# Designing a nanobody against FliS

The target is the flagellar secretion chaperone FliS from Chloroflexota.

Target sequence: MKLPNPYQQYQATQIQTASTGELVLLLYDGAVRFLSRAQAALAERRLDDASADLVRAQEIVLELVAGLDLERGGALAANLRELYLFIYKTLLEANLRKDGTAIATALRLLEPVRSAWQAVVRGEAEAVQPARGGMVA

Starting nanobody, numbered sequentially along the chain: EVQLVESGGGLVQAGESLRLSCAASGSRFRFIQNGWYRQPPGKQREGVAAIMYEGAIEYAESVKGRFAISKANAKNTVYLQMNSLRPEDTAVYYCKVSGLRGEYWGQGTQVTVSS

Predicted complex (target, then binder):
């Protein structure tokens, strides 16, 4: 009988635990997706759908807050926490008022932070540490 | 604080199927990556399948087309459907969940596939 392909056995180790930076990016992408869906739902006057998507985005922002290492992250982590809490409050009010402008504000605030994390995950950002990239904005 | 409860392992004949379950309980924090890993007898632990928060799925090449990972968010449970099992799939199977606040492993469930 023919033995299993040894190459497949070496390939079986390719599933890896995502790095912290990759996990952060997945949360950012999820938040952006839910916020975009909420905007579309508001434009179509589907208020229950918009509320559900806004709640999902709020949960993601709270997870981003909870993941911050304030002890090791210093001033940058503190500034990110303030930004995330501002976004959370903005989304809470957007949901209460069904305000698409507030959603757009949250998206605009997330974009530069996401871009900084993406650069760090690629190992390309020589000028900025992951936590410091968000502070400039 | 997070507990993972694995179930569904056992002894089966080659060509049969098993479905593994991994139910997470405890902390409310969000798991971003959920995966299955296995440790064959006398070998290092290896990745089998993973599902990401947004739904992207990866499989080890040796299980593509035979195994399927899925997630039931309402039950906070991840499944591994294992079809067309082979003796080479014999291993202790572990689930793993990862988030920003840590990662957690199950205790493992034995899967034995006889000829």

All structures and binding outcomes here are computed predictions, and none has been tested by experiment.

## 1. F29N, I32Y, E54H

What happens when the starting nanobody receives F29N and I32Y in CDR1 and E54H in CDR2?

Predicted binding stays about the same. The starting design has no reliable placement on FliS. In the variant, H54 rests against target L26, but neither N29 nor Y32 makes a lasting contact. The starting design remains the parent sequence.

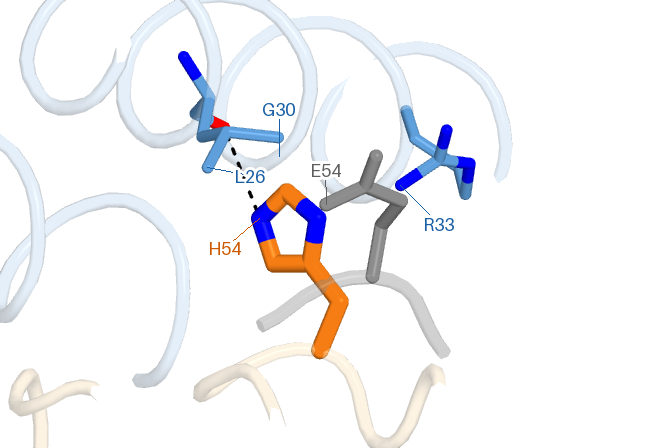
E54H is shown near target L26, G30 and R33, with the old side chain gray, the new one orange and target residues blue. Only one of the repeated predictions is pictured each time, with dashes for its possible hydrogen bonds; the text counts only contacts that most of the models share.

## 2. Y53F, E58K

How do the CDR2 replacements Y53F and E58K fare?

They are predicted to boost binding greatly. The nanobody now takes a defined position, with F53 against target L26 and L27 and K58 just grazing target I15. Removing the tyrosine hydroxyl plausibly suits the ring to these leucines, although neither replacement is tested alone. Both enter the parent sequence.

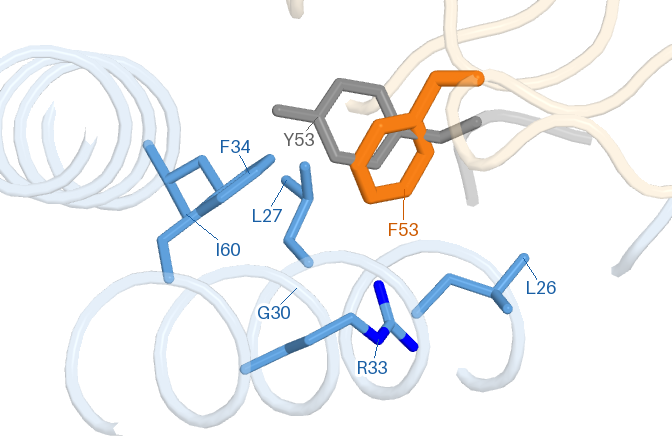
Y53F is shown among target L26, L27, F34 and I60.

## 3. F29H, Q33I, E54L

What follows from combining F29H, Q33I and E54L?

This step is predicted to diminish binding and is dropped. H29 loses the contacts F29 makes with target F34, R56, E59 and I60. I33 meets target L23 but cannot keep glutamine's hydrogen bonds to the backbone of target Q16 and A18, while L54 only brushes the surface. The nanobody also shifts, with its R30 replacing R28 in a salt bridge to target E59, so the cause is hard to assign.

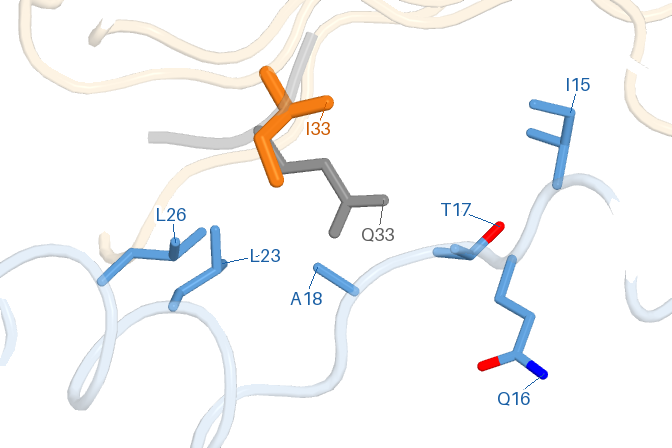
Q33I is shown beside target Q16, T17, A18 and L23.

## 4. I32W, Q33Y, G99Y

What do three aromatic replacements, I32W, Q33Y and G99Y, do?

They are predicted to diminish binding sharply, and the parent sequence stands. In the parent, I32 lies against target L23, L26 and L27, Q33 hydrogen-bonds to the target backbone, and G99 in CDR3 skims target L23. The variant cannot be placed reliably, perhaps because the rings crowd this area.

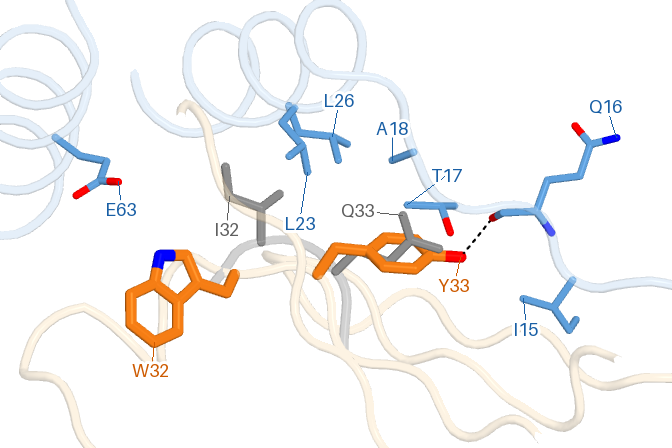
Q33Y and I32W are shown with target Q16, A18, L23 and L26.

## 5. R30I, E54L, E103S

What is the effect of removing three charges through R30I, E54L and E103S?

The combination is predicted to boost binding and becomes the parent sequence. Where R30 contacts only target E63, I30 also reaches L27 and I60 and hydrogen-bonds to E63 through its backbone. L54 settles against target D29, G30 and F34, replacing glutamate's glancing contacts. S103 gives up a faint touch on target T17.

Binder R28 no longer sits near the like-charged target R56, and binder F29 leaves target F34 and R56. Added nonpolar packing may explain the gain, but E54L also appears in step 3, so it does not guarantee one.

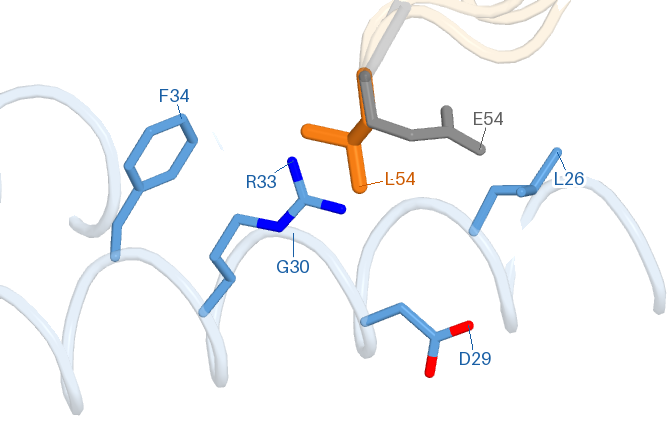
E54L is shown beside target D29, G30, R33 and F34.

## 6. I30F, G99A, R101K

How does the design respond to I30F, G99A and R101K?

Predicted binding falls steeply, so none is kept. F30 has the same neighbors as I30 but loses the backbone hydrogen bond to target E63. K101 touches target A66 and G67 without arginine's salt bridge to E63, and A99 makes only light contact. Binder L100 gains a backbone hydrogen bond to E63, but binder I32 leaves target L26 and Q33 loses its bond to target A18. The losses seem to outweigh the gains.

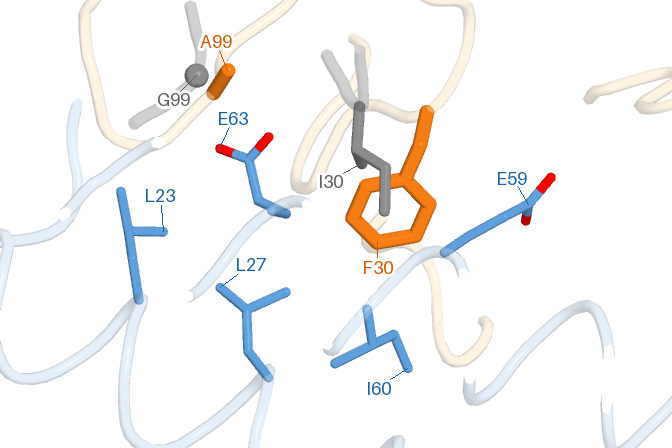
I30F and G99A are shown with target L23, L27, I60 and E63.

## 7. F29W, S98G, L100F

Where do F29W, S98G and L100F take the design?

They are predicted to diminish binding severely and are discarded. In the parent, F29 and S98 hardly reach FliS, whereas L100 nestles among target L23, V24, L27, L64 and G67. No dependable pose emerges for the variant. A rigid ring may fit the leucine's site poorly, though the other replacements could contribute.

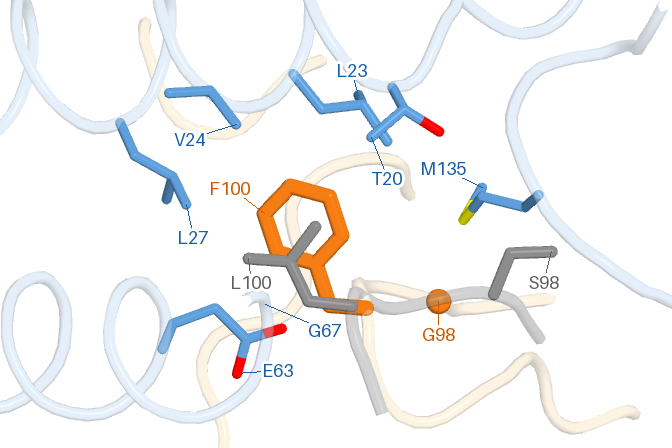
L100F and S98G are shown near target L23, V24, L27 and G67.

## 8. M52W, L54N

What results from placing M52W and L54N in CDR2?

Binding is predicted to weaken greatly, leaving the parent sequence unchanged. Despite its size, W52 only skims target Q16, A18 and L26. N54 contacts L26 in place of leucine's partners, target D29, G30 and F34. Binder F53 also leaves L26, and I30 loses its hydrogen bond to target E63, suggesting a disturbance that spreads beyond CDR2.

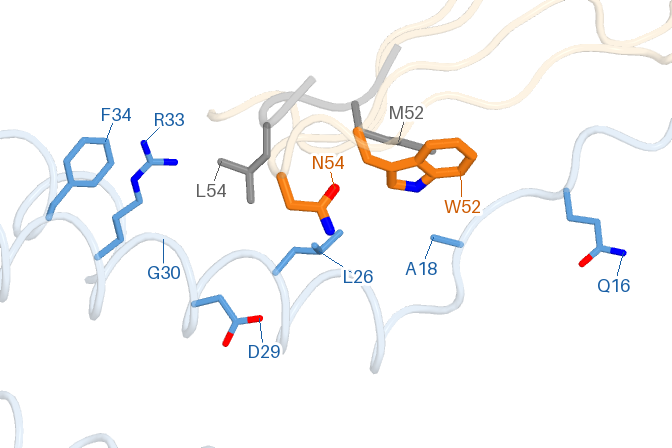
L54N and M52W are shown with target A18, L26, D29 and G30.

## 9. F29Y, Q33W, L100Y

How do F29Y, Q33W and L100Y compare with the parent sequence?

They are predicted to diminish binding heavily and are set aside. The variant has no trustworthy placement. F29 has little contact to lose, so likelier causes are the removal of Q33's hydrogen-bonding amide and the introduction of a hydroxyl-bearing ring at L100's nonpolar site.

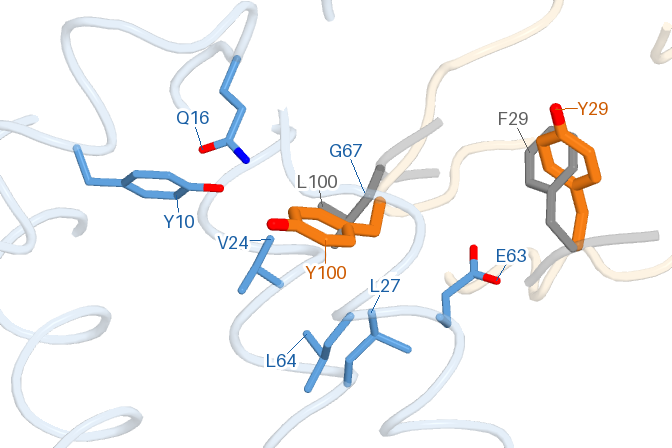
L100Y and F29Y are shown with target V24, L27, E63 and L64.

## 10. F53I, Y59F, L100N

What comes of F53I, Y59F and L100N?

A large drop in binding is predicted, and the parent sequence is retained. Again the nanobody finds no reliable pose. Binder Y59 only grazes target I15, but F53 and L100 both cover target leucines. Shrinking one and making the other polar probably undermines that packing.

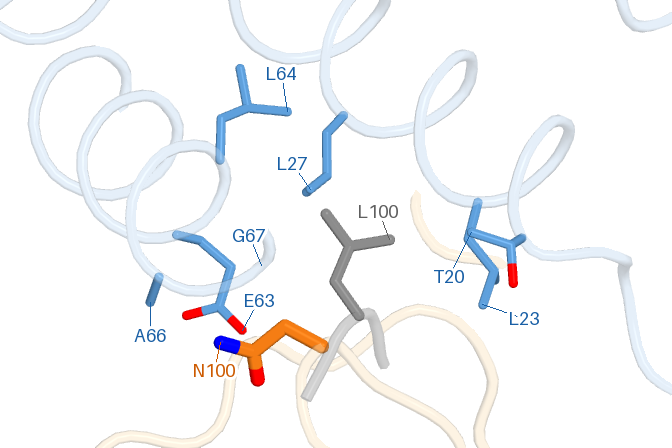
L100N is shown near target L23, L27, L64 and G67, with the variant overlaid on the parent's pose.

## 11. I32L, Q33H, F53L

What happens with I32L, Q33H and F53L?

Together they are predicted to diminish binding drastically, and they are not carried forward. In the parent, I32 and F53 share target L26 and L27, while Q33 bonds to the neighboring target loop. With no dependable pose for the variant, contacts cannot show which replacement matters.

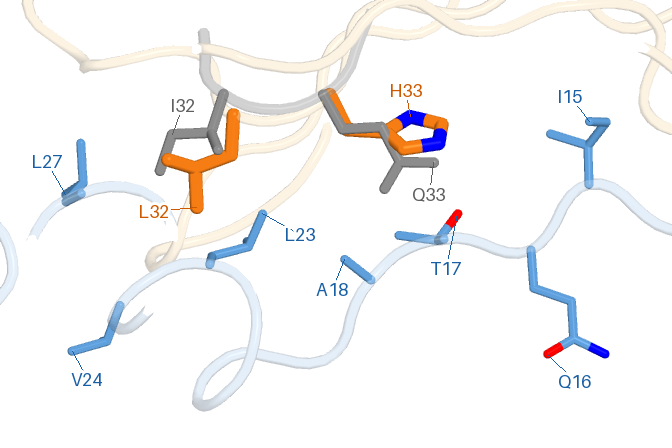
I32L and Q33H are overlaid on the parent's pose beside target Q16, A18, L23 and L27.

## 12. Q33I, M52D, S98D

How does Q33I fare alongside two aspartates, M52D and S98D?

This step is predicted to boost binding, and all three join the parent sequence. I33 trades hydrogen bonds to target Q16 and A18 for packing against target L23 and L26. D52 contacts L26 more fully than methionine does, and D98 reaches L23 where serine only brushes target T17. Binder L54 gains a backbone hydrogen bond to target R33, while I30 loses its bond to target E63 and L100 leaves L23.

The contacts do not explain why aspartates would suit these leucines. Q33I also occurs in step 3, so its value may depend on the surrounding sequence.

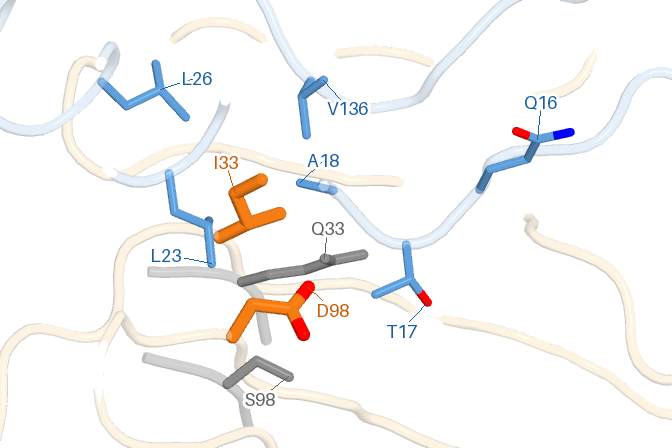
Q33I and S98D are shown with target T17, A18, L23 and L26.

## 13. F29H, I32L

What do F29H and I32L do in this background?

Predicted binding is essentially unchanged, and the parent sequence stays. H29 loses only a faint contact with target E63, and L32 keeps isoleucine's partners, target L23, L26 and L27. Nearby, binder L54 gains contact with L26 as I33 loses it. This tolerance hints that I32L is not the main problem in step 11.

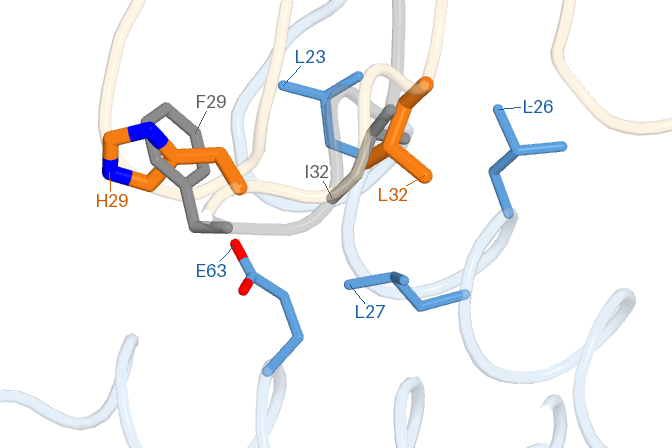
I32L and F29H are shown beside target L23, L26, L27 and E63.

## 14. A50L, L54T

What is the result of pairing A50L with L54T?

The pair is predicted to diminish binding substantially and is rejected. L50 makes fuller contact with target I15 than alanine does. T54 adds packing and a hydrogen bond to target R33 but abandons target D29 and G30. Covering that stretch of helix may matter more than the added bond, though A50L could also carry a cost.

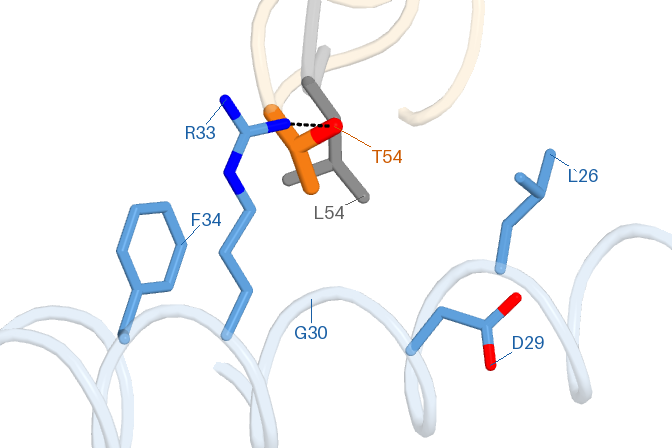
L54T is shown near target D29, G30 and R33.

## 15. I32R, F53M, L54F

How do I32R, F53M and L54F affect the design?

They are predicted to diminish binding by a wide margin, so the parent sequence holds. R32 forms a salt bridge with target E63 but gives up target L23, L26 and L27. M53 loses target I60, and F54 loses the backbone hydrogen bond to target R33. The nanobody shifts, and its F31 takes over target L27 and I60 from I30. The new salt bridge apparently cannot offset the disrupted packing.

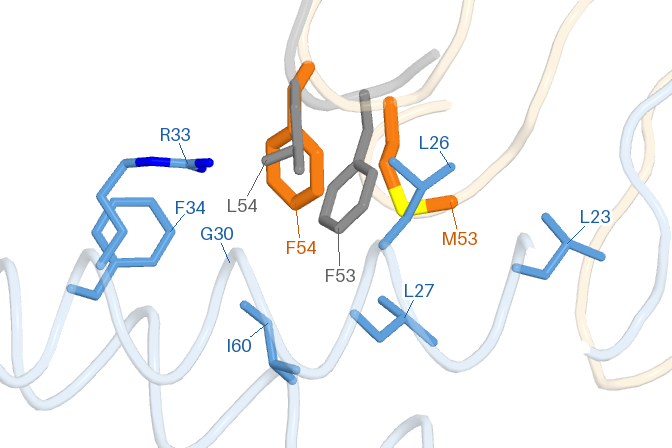
L54F and F53M are shown among target L26, L27, G30 and I60.

## What the predictions favor

The best design comes from step 12 and is predicted to bind far better than the start. It carries R30I, Q33I, M52D, Y53F, E54L, E58K, S98D and E103S, and its interface is modelled with confidence.

Final sequence: EVQLVESGGGLVQAGESLRLSCAASGSRFIFIINGWYRQPPGKQREGVAAIDFLGAIKYAESVKGRFAISKANAKNTVYLQMNSLRPEDTAVYYCKVDGLRGSYWGQGTQVTVSS

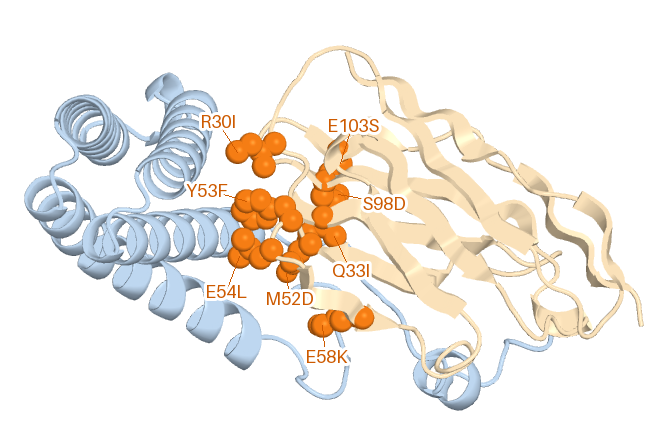
The final complex shows FliS in pale blue and the nanobody in pale orange, with side chains that differ from the start as orange spheres.

The predictions favor nonpolar coverage of the target helices around L23, L26, L27 and I60. On the binder, that means isoleucine at 30 and 33, isoleucine or leucine at 32, and phenylalanine at 53. Leucine is favored at 54, over target D29 and G30, and at 100, against target V24, L27, L64 and G67. Arginine at 101 supplies a salt bridge to target E63, and aspartates are accommodated at 52 and 98.

The predictions argue against aromatic rings at binder positions 30, 32, 33 and 100, arginine at 32, nonaromatic residues at 53, asparagine, threonine or phenylalanine at 54, asparagine at 100 and lysine at 101. Every step changes several residues, so these preferences are inferred from combinations.